Side-chain swaps in a minibinder against an AbiEi antitoxin domain protein

The target is the AbiEi antitoxin C-terminal domain-containing protein from Microbacteriaceae.

Target sequence: MARLAPVLHVGDLPLAELHAARLDGELVAVDGGFAPIDVRVGPADRAGAAARGWSPRLIAEQLSAAWIWGAANDPPARHQLCAGSTERARLAVPGAAAVREVVIDADEIAAPGGVRVTTPLRTVADLARFSSAFGVTEARVIRNLLDLDRLSLADCRGALDRRRNLPGKTRAWARICQAVEGGYPELTR

Starting binder: NRYQAFFRRNIAEARQQLEEIDASAGRGKSRRERREEKREVMRRLFRKLVRLQREYDEEEARR

Structure prediction before any mutation:
């Protein structure tokens, strides 16, 4: 469905013309591509734009997944990708050192536009565990992800408890609770 | 499918028109004139693509 949405790339039209059209207000940027202003851009369109040149076995995670879902306003400067432990062994990609190897189950992977992306729930857990800074921006992204699938704190607890000895679980739980309840670190008690 | 083919055809036609406009520099058209012609080509293309997407969405909704 969204596969038909016209995210245009340099191979479709000259880059100078795509940039000129964007500056004229006719196109909006979608990752490395462009879409007409009057077309609604959804997760499938964002995933398709981002996944150009990715191995189909790779999974978008963290801020890449958050942006694909529409929970973050902008894609990260560099997309965050992972592969399952068994799938990593089968990837014949020379110099693929930037791809995280992860433990991940099929129900933690969605396929908007045929592109593998961590579910909103897994994305929440990953962001809460791995974000170096955690403030208003990060909390908002988590709230937006939770809203997409109407996820509760109980759902988040289940995601964090899914695996024994999950690194960063205690901090992640505290961050998720803060995001939902609107509380942030205060300078004074 | 036919929507994808129509999509591709319109992009290819626009690309050809842009090339023809660039070639007109050797026929005395100013840079400003060529820029305006290109802008119109692009606008027409986007209107067609938006209409095609709308028609596709409507057809899918009827299924």
């Amino acid at each position: 469905m969204a596969r038909l949405a016209p995210v245009l790339h340099v191979g479709d039209l000259p880059l100078a013309e795509l940039h000129a059209a964007r500056l004229d207000g006719e196109l909006v940027a979608v990752d490395g591509g462009f879409a007409p202003i009057d077309v609604r851009v959804g997760p499938a369109d964002r995933a398709g734009a981002a996944a150009r040149g990715w191995s189909p076995r790779l999974i978008a995670e963290q801020l890449s997944a958050a942006w694909i879902w529409g929970a973050a306003n902008d894609p990260p400067a560099r997309h965050q990708l992972c592969a399952g432990s068994t799938e990593r062994a089968r990837l014949a990609v020379p110099g693929a050192a930037a791809v995280r190897e992860v433990v991940i189950d099929a129900d933690e992977i969605a396929a908007p536009g045929g592109v593998r992306v961590t579910t909103p729930l897994r994305t929440v857990a990953d962001l809460a565990r791995f974000s170096s800074a955690f403030g208003v921006t990060e909390a908002r992204v988590i709230r937006n992800l939770l809203d997409l699938d109407r996820l509760s704190l109980a759902d988040c607890r289940g995601a964090l408890d899914r695996r024994r000895n999950l690194p960063g679980k205690t901090r992640a739980w505290a961050r998720i609770c803060q995001a939902v309840e609107g509380g942030y670190p205060e300078l004074t008690r | 499918n036919r929507y994808q083919a129509f999509f591709r055809r319109n992009i290819a036609e626009a690309r050809q028109q842009l090339e023809e406009i660039d070639a007109s520099a050797g026929r005395g058209k100013s840079r400003r004139e060529r820029r305006e012609e290109k802008r119109e080509v692009m606008r027409r293309l986007f209107r067609k693509l938006v209409r095609l997407q709308r028609e596709y969405d409507e057809e899918e909704a009827r299924r």

All structures and outcomes here are computed, with each mutant's effect inferred from a modelled interface rather than measured.

With the starting binder as the reference, should we expect Y to R at position 3, K to Y at 38 and L to M at 49 to change binding? Prediction: yes, for the worse, so the reference stands. On the binder's first helix, R3 only grazes target L4, which tyrosine rested against. On its second, Y38 loses lysine's salt bridge to target E17. These losses may outweigh M49 reaching beyond target L8 to P6 and P36.

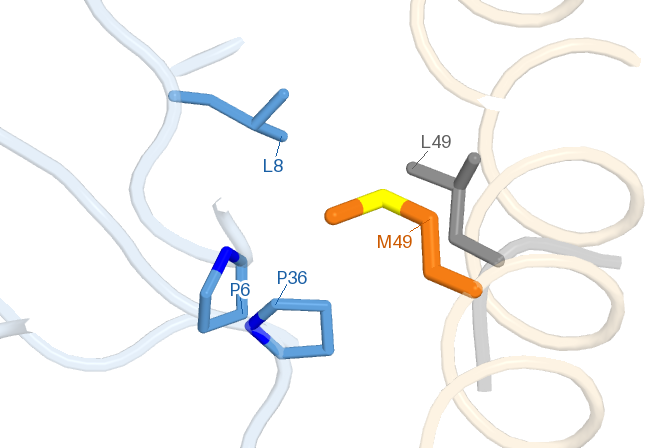
L to M at 49 beside target P6, L8 and P36, with the old side chain gray, the new one orange and target residues blue. Only one of the repeated predictions is pictured each time, with dashes for its possible hydrogen bonds; only those that persist from model to model count as bonds in the text.

Which way does affinity move with F to R at position 7, L to Y at 49 and Q to L at 53? Prediction: upward, and this mutant becomes the reference. On the first helix, R7 gives up target P6 but meets L4 and pairs with acidic D12. On the second, Y49 spans target P6, L8 and P36 and hydrogen-bonds to the A5 backbone, while L53 extends from target L4 to P6 and V39. Charge pairing and wider nonpolar contact may both help.

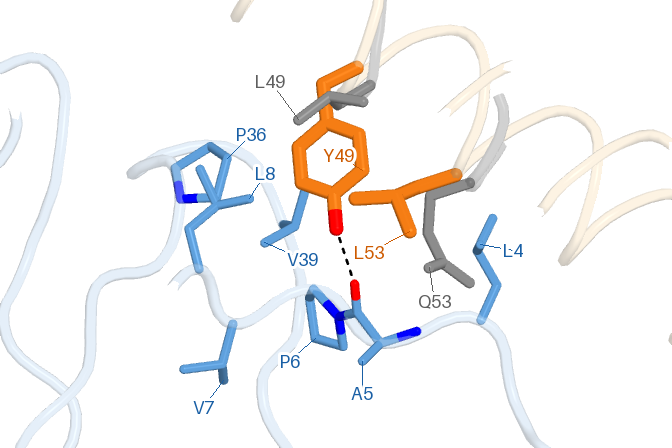
Q to L at 53 and L to Y at 49, with target L4, A5, P6, L8, P36 and V39.

Do F to Y at position 46 and R to Y at 54 enhance affinity, reduce it or neither? Prediction: they reduce it, and neither is kept. Second-helix Y46 hydrogen-bonds to target D38 but leaves L8, A21 and L27, suggesting that a hydroxyl suits that nonpolar patch poorly. Y54 loses arginine's faint contact with target D38.

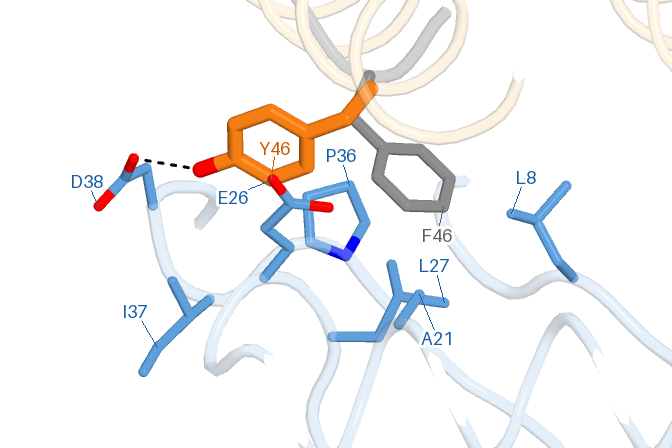
F to Y at 46, with target L8, A21, E26, L27, P36 and D38.

Could Q to L at position 4, K to L at 38 and Y to A at 49 tighten the hold? Prediction: no, it is far looser, and the reference stays. The model cannot place this mutant reliably. In the reference, first-helix Q4 touches target L4, K38 pairs with target E17, and Y49 covers target P6, L8 and P36. Removing both a charge and a large ring plausibly costs too much.

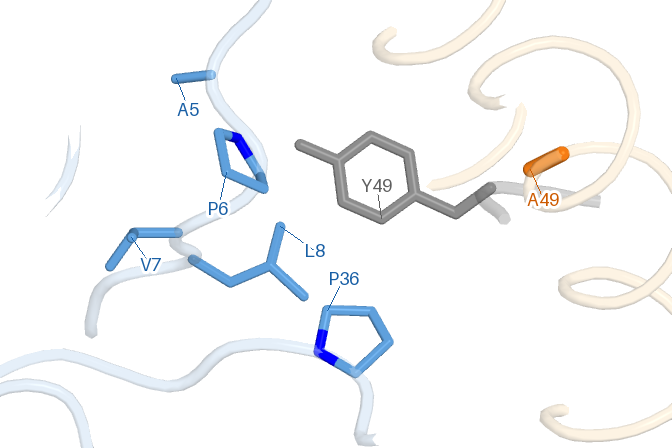
Y to A at 49, overlaid on the reference pose near target A5, P6, L8 and P36.

After I to H at position 11, L to K at 18 and F to K at 46, does binding go down? Prediction: yes, steeply, so these swaps are dropped. No dependable arrangement emerges. First-helix I11 and L18 had touched target D12 and L13, and E17, respectively. Lysine at 46 would bring charge beside target L8 and L27, one possible cause.

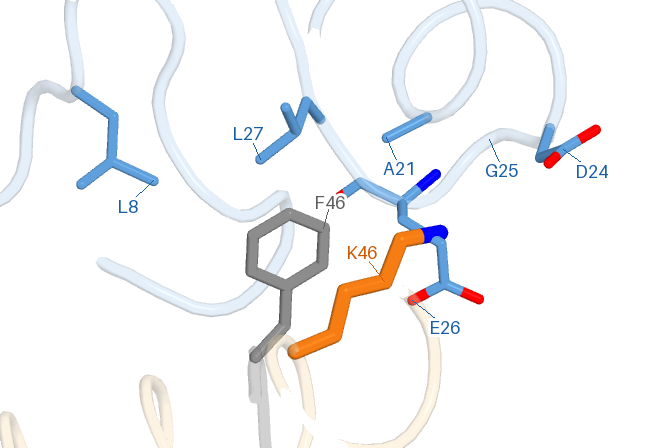
F to K at 46, overlaid on the reference pose near target L8, A21, E26 and L27.

Should we expect L to I at position 45, F to Y at 46 and L to P at 53 to leave binding intact? Prediction: no, it becomes far worse, and the reference stands. The docking is uncertain. All three sit on the second helix, where L45 had met target L13. Proline may distort that helix where L53 met target L4, P6 and V39.

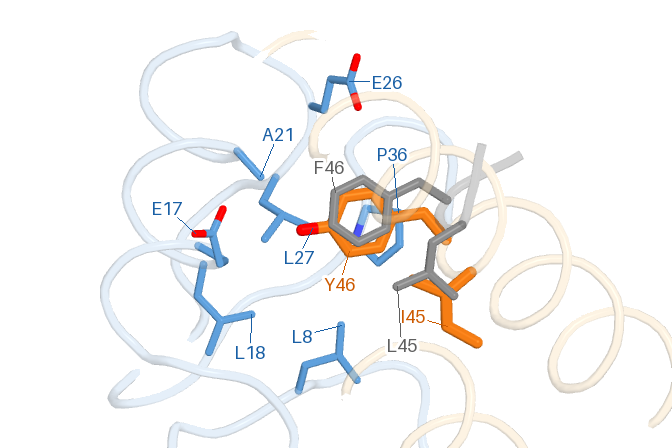
F to Y at 46 and L to I at 45, with target L8, A21, E26 and L27.

Where does affinity go with R to Q at position 15 and F to I at 46? Prediction: upward, making this mutant the reference. First-helix Q15 keeps a hydrogen bond to the target's D12 backbone but loses that to G11. The smaller, still nonpolar I46 lies against target L27 and P36, leaving L8, A21 and E26. Elsewhere, binder R54 pairs with target D38. The pieces may fit more comfortably, though neither swap alone can be credited.

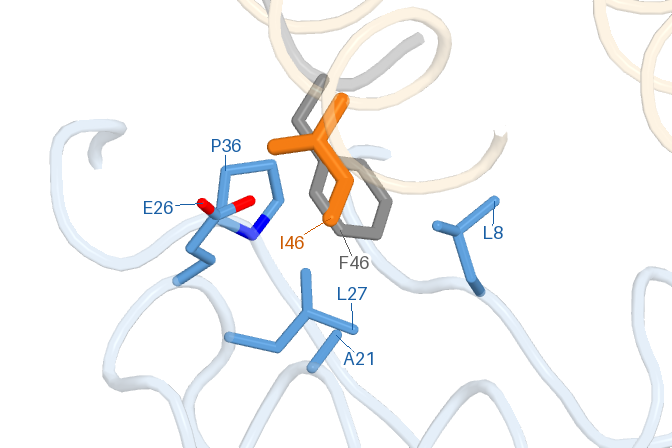
F to I at 46, with target L8, A21, E26, L27 and P36.

Are R to Y at position 31 and R to E at 51 affinity-enhancing, reducing or neutral? Prediction: strongly reducing, so both are discarded. Neither second-helix position touches the target consistently, before or after, so contacts do not explain this. Losing positive charge against an acidic target is one possibility.

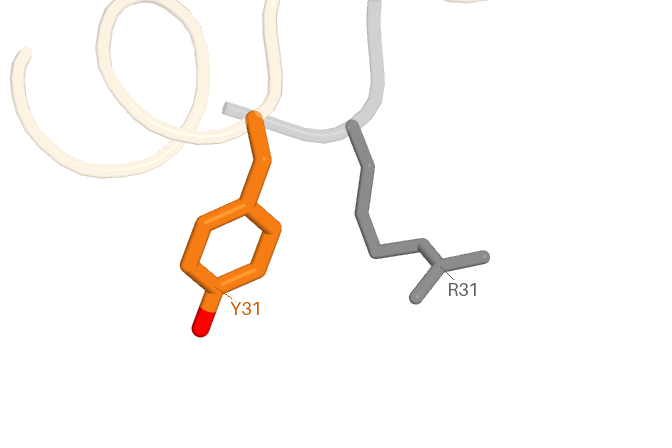
R to Y at 31, with no target residue near enough to draw.

Could Q to L at position 4 and Q to H at 15 strengthen the grip? Prediction: no, it stays similar, and the reference is unchanged. The binder's glutamines hydrogen-bonded to the backbone of target R3 and D12. Now binder L4 touches target A2 and L4, and H15 touches target P14, apparently an even trade.

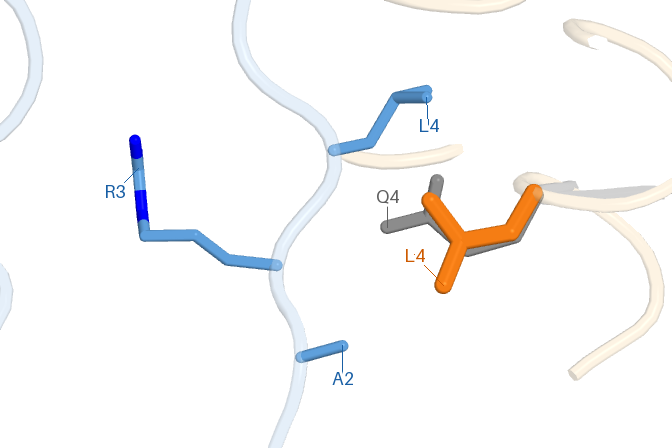
Q to L at 4, with target A2, R3 and L4.

Does binding fall after E to A at position 19, R to H at 54 and D to E at 57? Prediction: no, it stays about level, and the reference remains. First-helix position 19 stays out of contact. Late in the second helix, H54 trades a salt bridge with target D38 for a backbone hydrogen bond, and E57 loses the bridge to target R3, merely brushing R40. Those bridges seem dispensable.

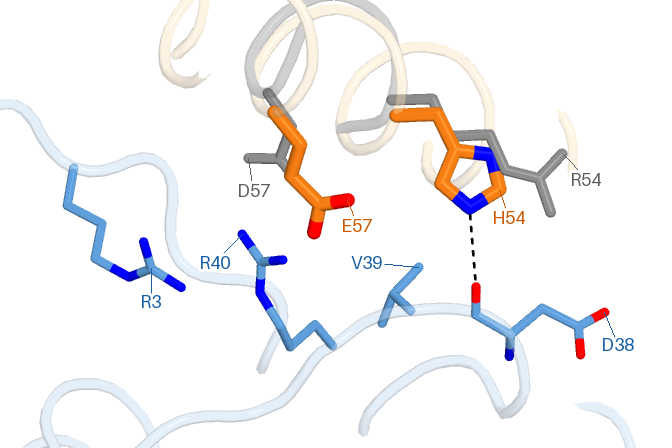
R to H at 54 and D to E at 57, with target R3, D38, V39 and R40.

Should we expect R to K at position 7, I to Y at 46 and L to N at 53 to alter binding? Prediction: yes, greatly for the worse, so none is kept. The modelled placement is unreliable. Lysine keeps the charge but may not reproduce R7's bonds to target D12 and the V7 backbone. Y46 and N53 add polar groups where the reference meets nonpolar target L27, P36 and V39.

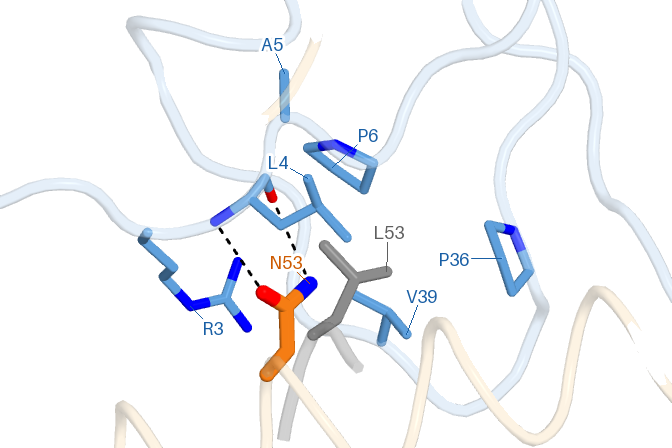
L to N at 53, with target L4, P6, P36 and V39.

Which direction does affinity take with M to E at position 42, L to T at 45 and E to Y at 60? Prediction: sharply downward, and the reference stays. On the second helix, M42 and L45 both covered target L13. Their replacements abandon it, and E42 sits near target E17, where like charges probably repel. Y60's new contact with target M1 does not appear to compensate.

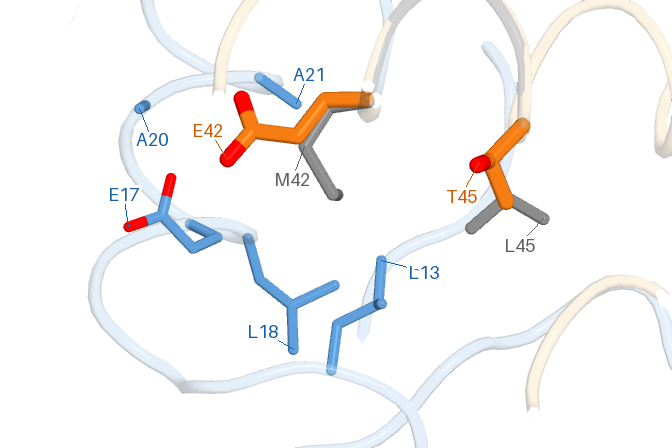
M to E at 42 and L to T at 45, with target L13, E17 and A21.

How would you classify Y to H at position 49 with L to D at 53? Prediction: affinity-reducing, so the reference stands. H49 retains target P6 and L8 but loses P36 and the A5 backbone bond. D53 gains a salt bridge to target R3 while losing L4 and P6, apparently a poor exchange for nonpolar coverage.

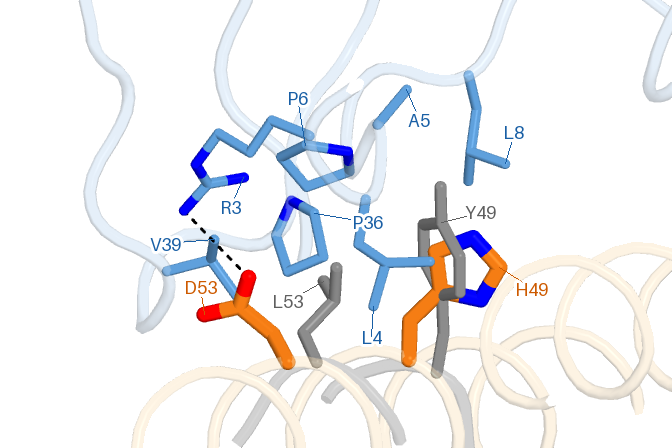
Y to H at 49 and L to D at 53, with target R3, L4, A5, P6, L8 and P36.

Could Y to F at position 3, N to L at 10 and L to F at 45 give a tighter hold? Prediction: yes, and this mutant becomes the reference. F3 still rests against target L4, and first-helix position 10 still has no lasting contact. The larger F45 covers target L8 as well as L13, a plausible but unisolated source of the gain.

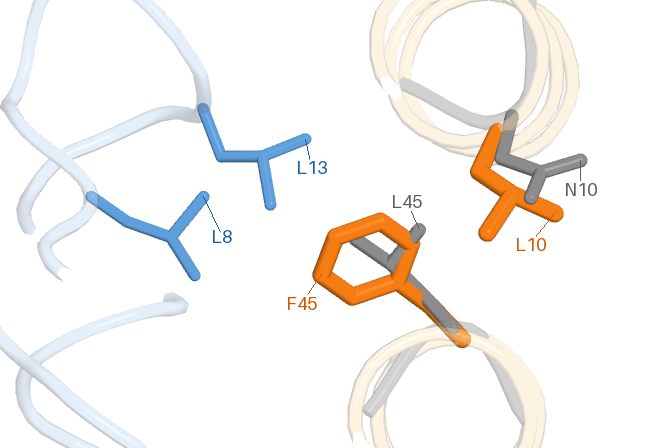
L to F at 45 and N to L at 10, with target L8 and L13.

Does binding weaken with R to M at position 7, K to S at 38 and R to H at 43? Prediction: yes, severely, and the swaps are dropped. The model finds no trustworthy placement. Binder R7, K38 and second-helix R43 had paired with target D12, E17 and D24, respectively, so losing those charges together is the likely cause.

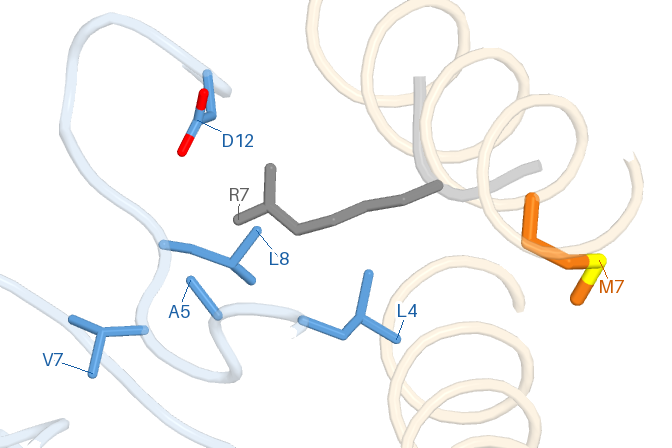
R to M at 7, overlaid on the reference pose near target L4, A5, V7 and D12.

Should we expect Q to P at position 4 and Q to R at 15 to change binding? Prediction: no, it stays roughly intact, and the reference is retained. Binder P4 loses the bond to the target's R3 backbone but still touches L4, and proline may be tolerable this early in a helix. R15 bonds to the target's D12 backbone as glutamine did.

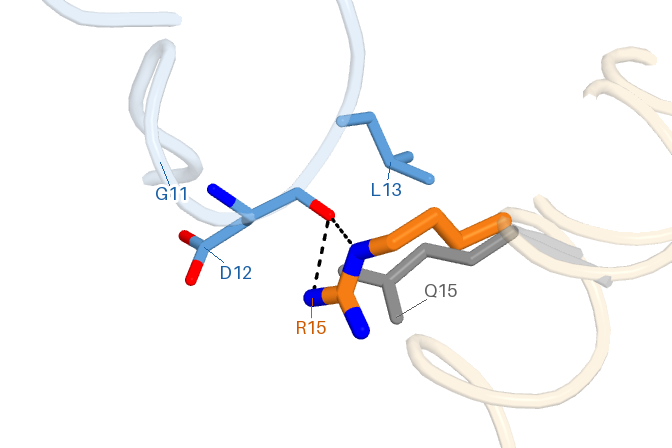
Q to R at 15, with target G11, D12 and L13.

Which way does affinity shift with F to H at position 3, R to N at 7 and I to R at 11? Prediction: downward, so none is kept. H3 scarcely reaches target L4. N7 loses the bridge to target D12 and the backbone bonds to A5 and V7. R11 takes over the bridge but loses isoleucine's contact with target L8, so relocating the charge seems insufficient.

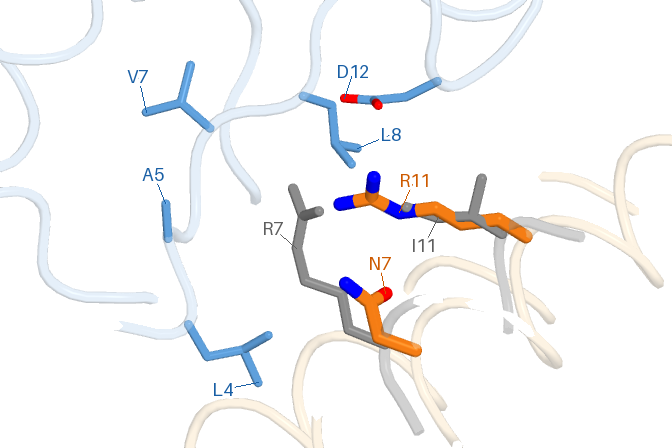
R to N at 7 and I to R at 11, with target L4, A5, V7, L8 and D12.

The best design is the last reference, predicted to bind far better than the start. It carries the swaps to F3, R7, L10, Q15, F45, I46, Y49 and L53.

Final binder: NRFQAFRRRLIAEAQQQLEEIDASAGRGKSRRERREEKREVMRRFIRKYVRLLREYDEEEARR

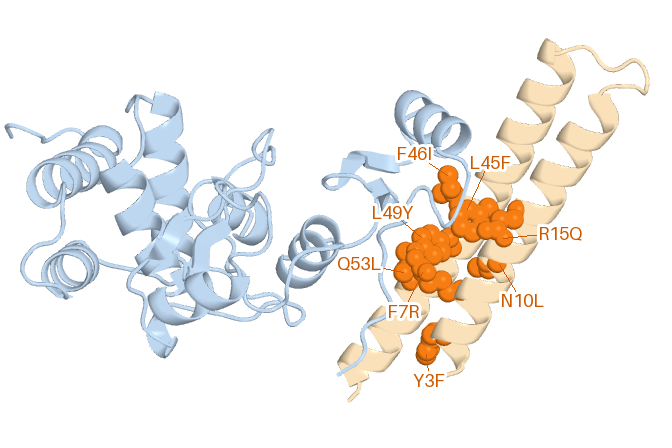
The whole final complex, with the target pale blue, the binder pale orange and side chains changed from the start as orange spheres.

The predictions favor a nonpolar binder face over target L4, P6, L8, L13, L27, P36 and V39. It uses aromatic rings at binder positions 3 and 45, isoleucine at 11 and 46, methionine at 42, leucine at 53, and a tyrosine at 49 that also bonds to the target backbone. Around it, they favor positive charge: binder R7 for target D12, K38 for E17, and R39 and R43 for D24. Binder positions 4, 15, 19, 54 and 57 look more forgiving.

They disfavor tyrosine or lysine at binder position 46, small or polar residues at 45 and 53, shrinking Y49, acid beside target E17, and stripping positive charge, possibly even away from the interface. Because swaps always came in groups, these preferences are inferences from combinations.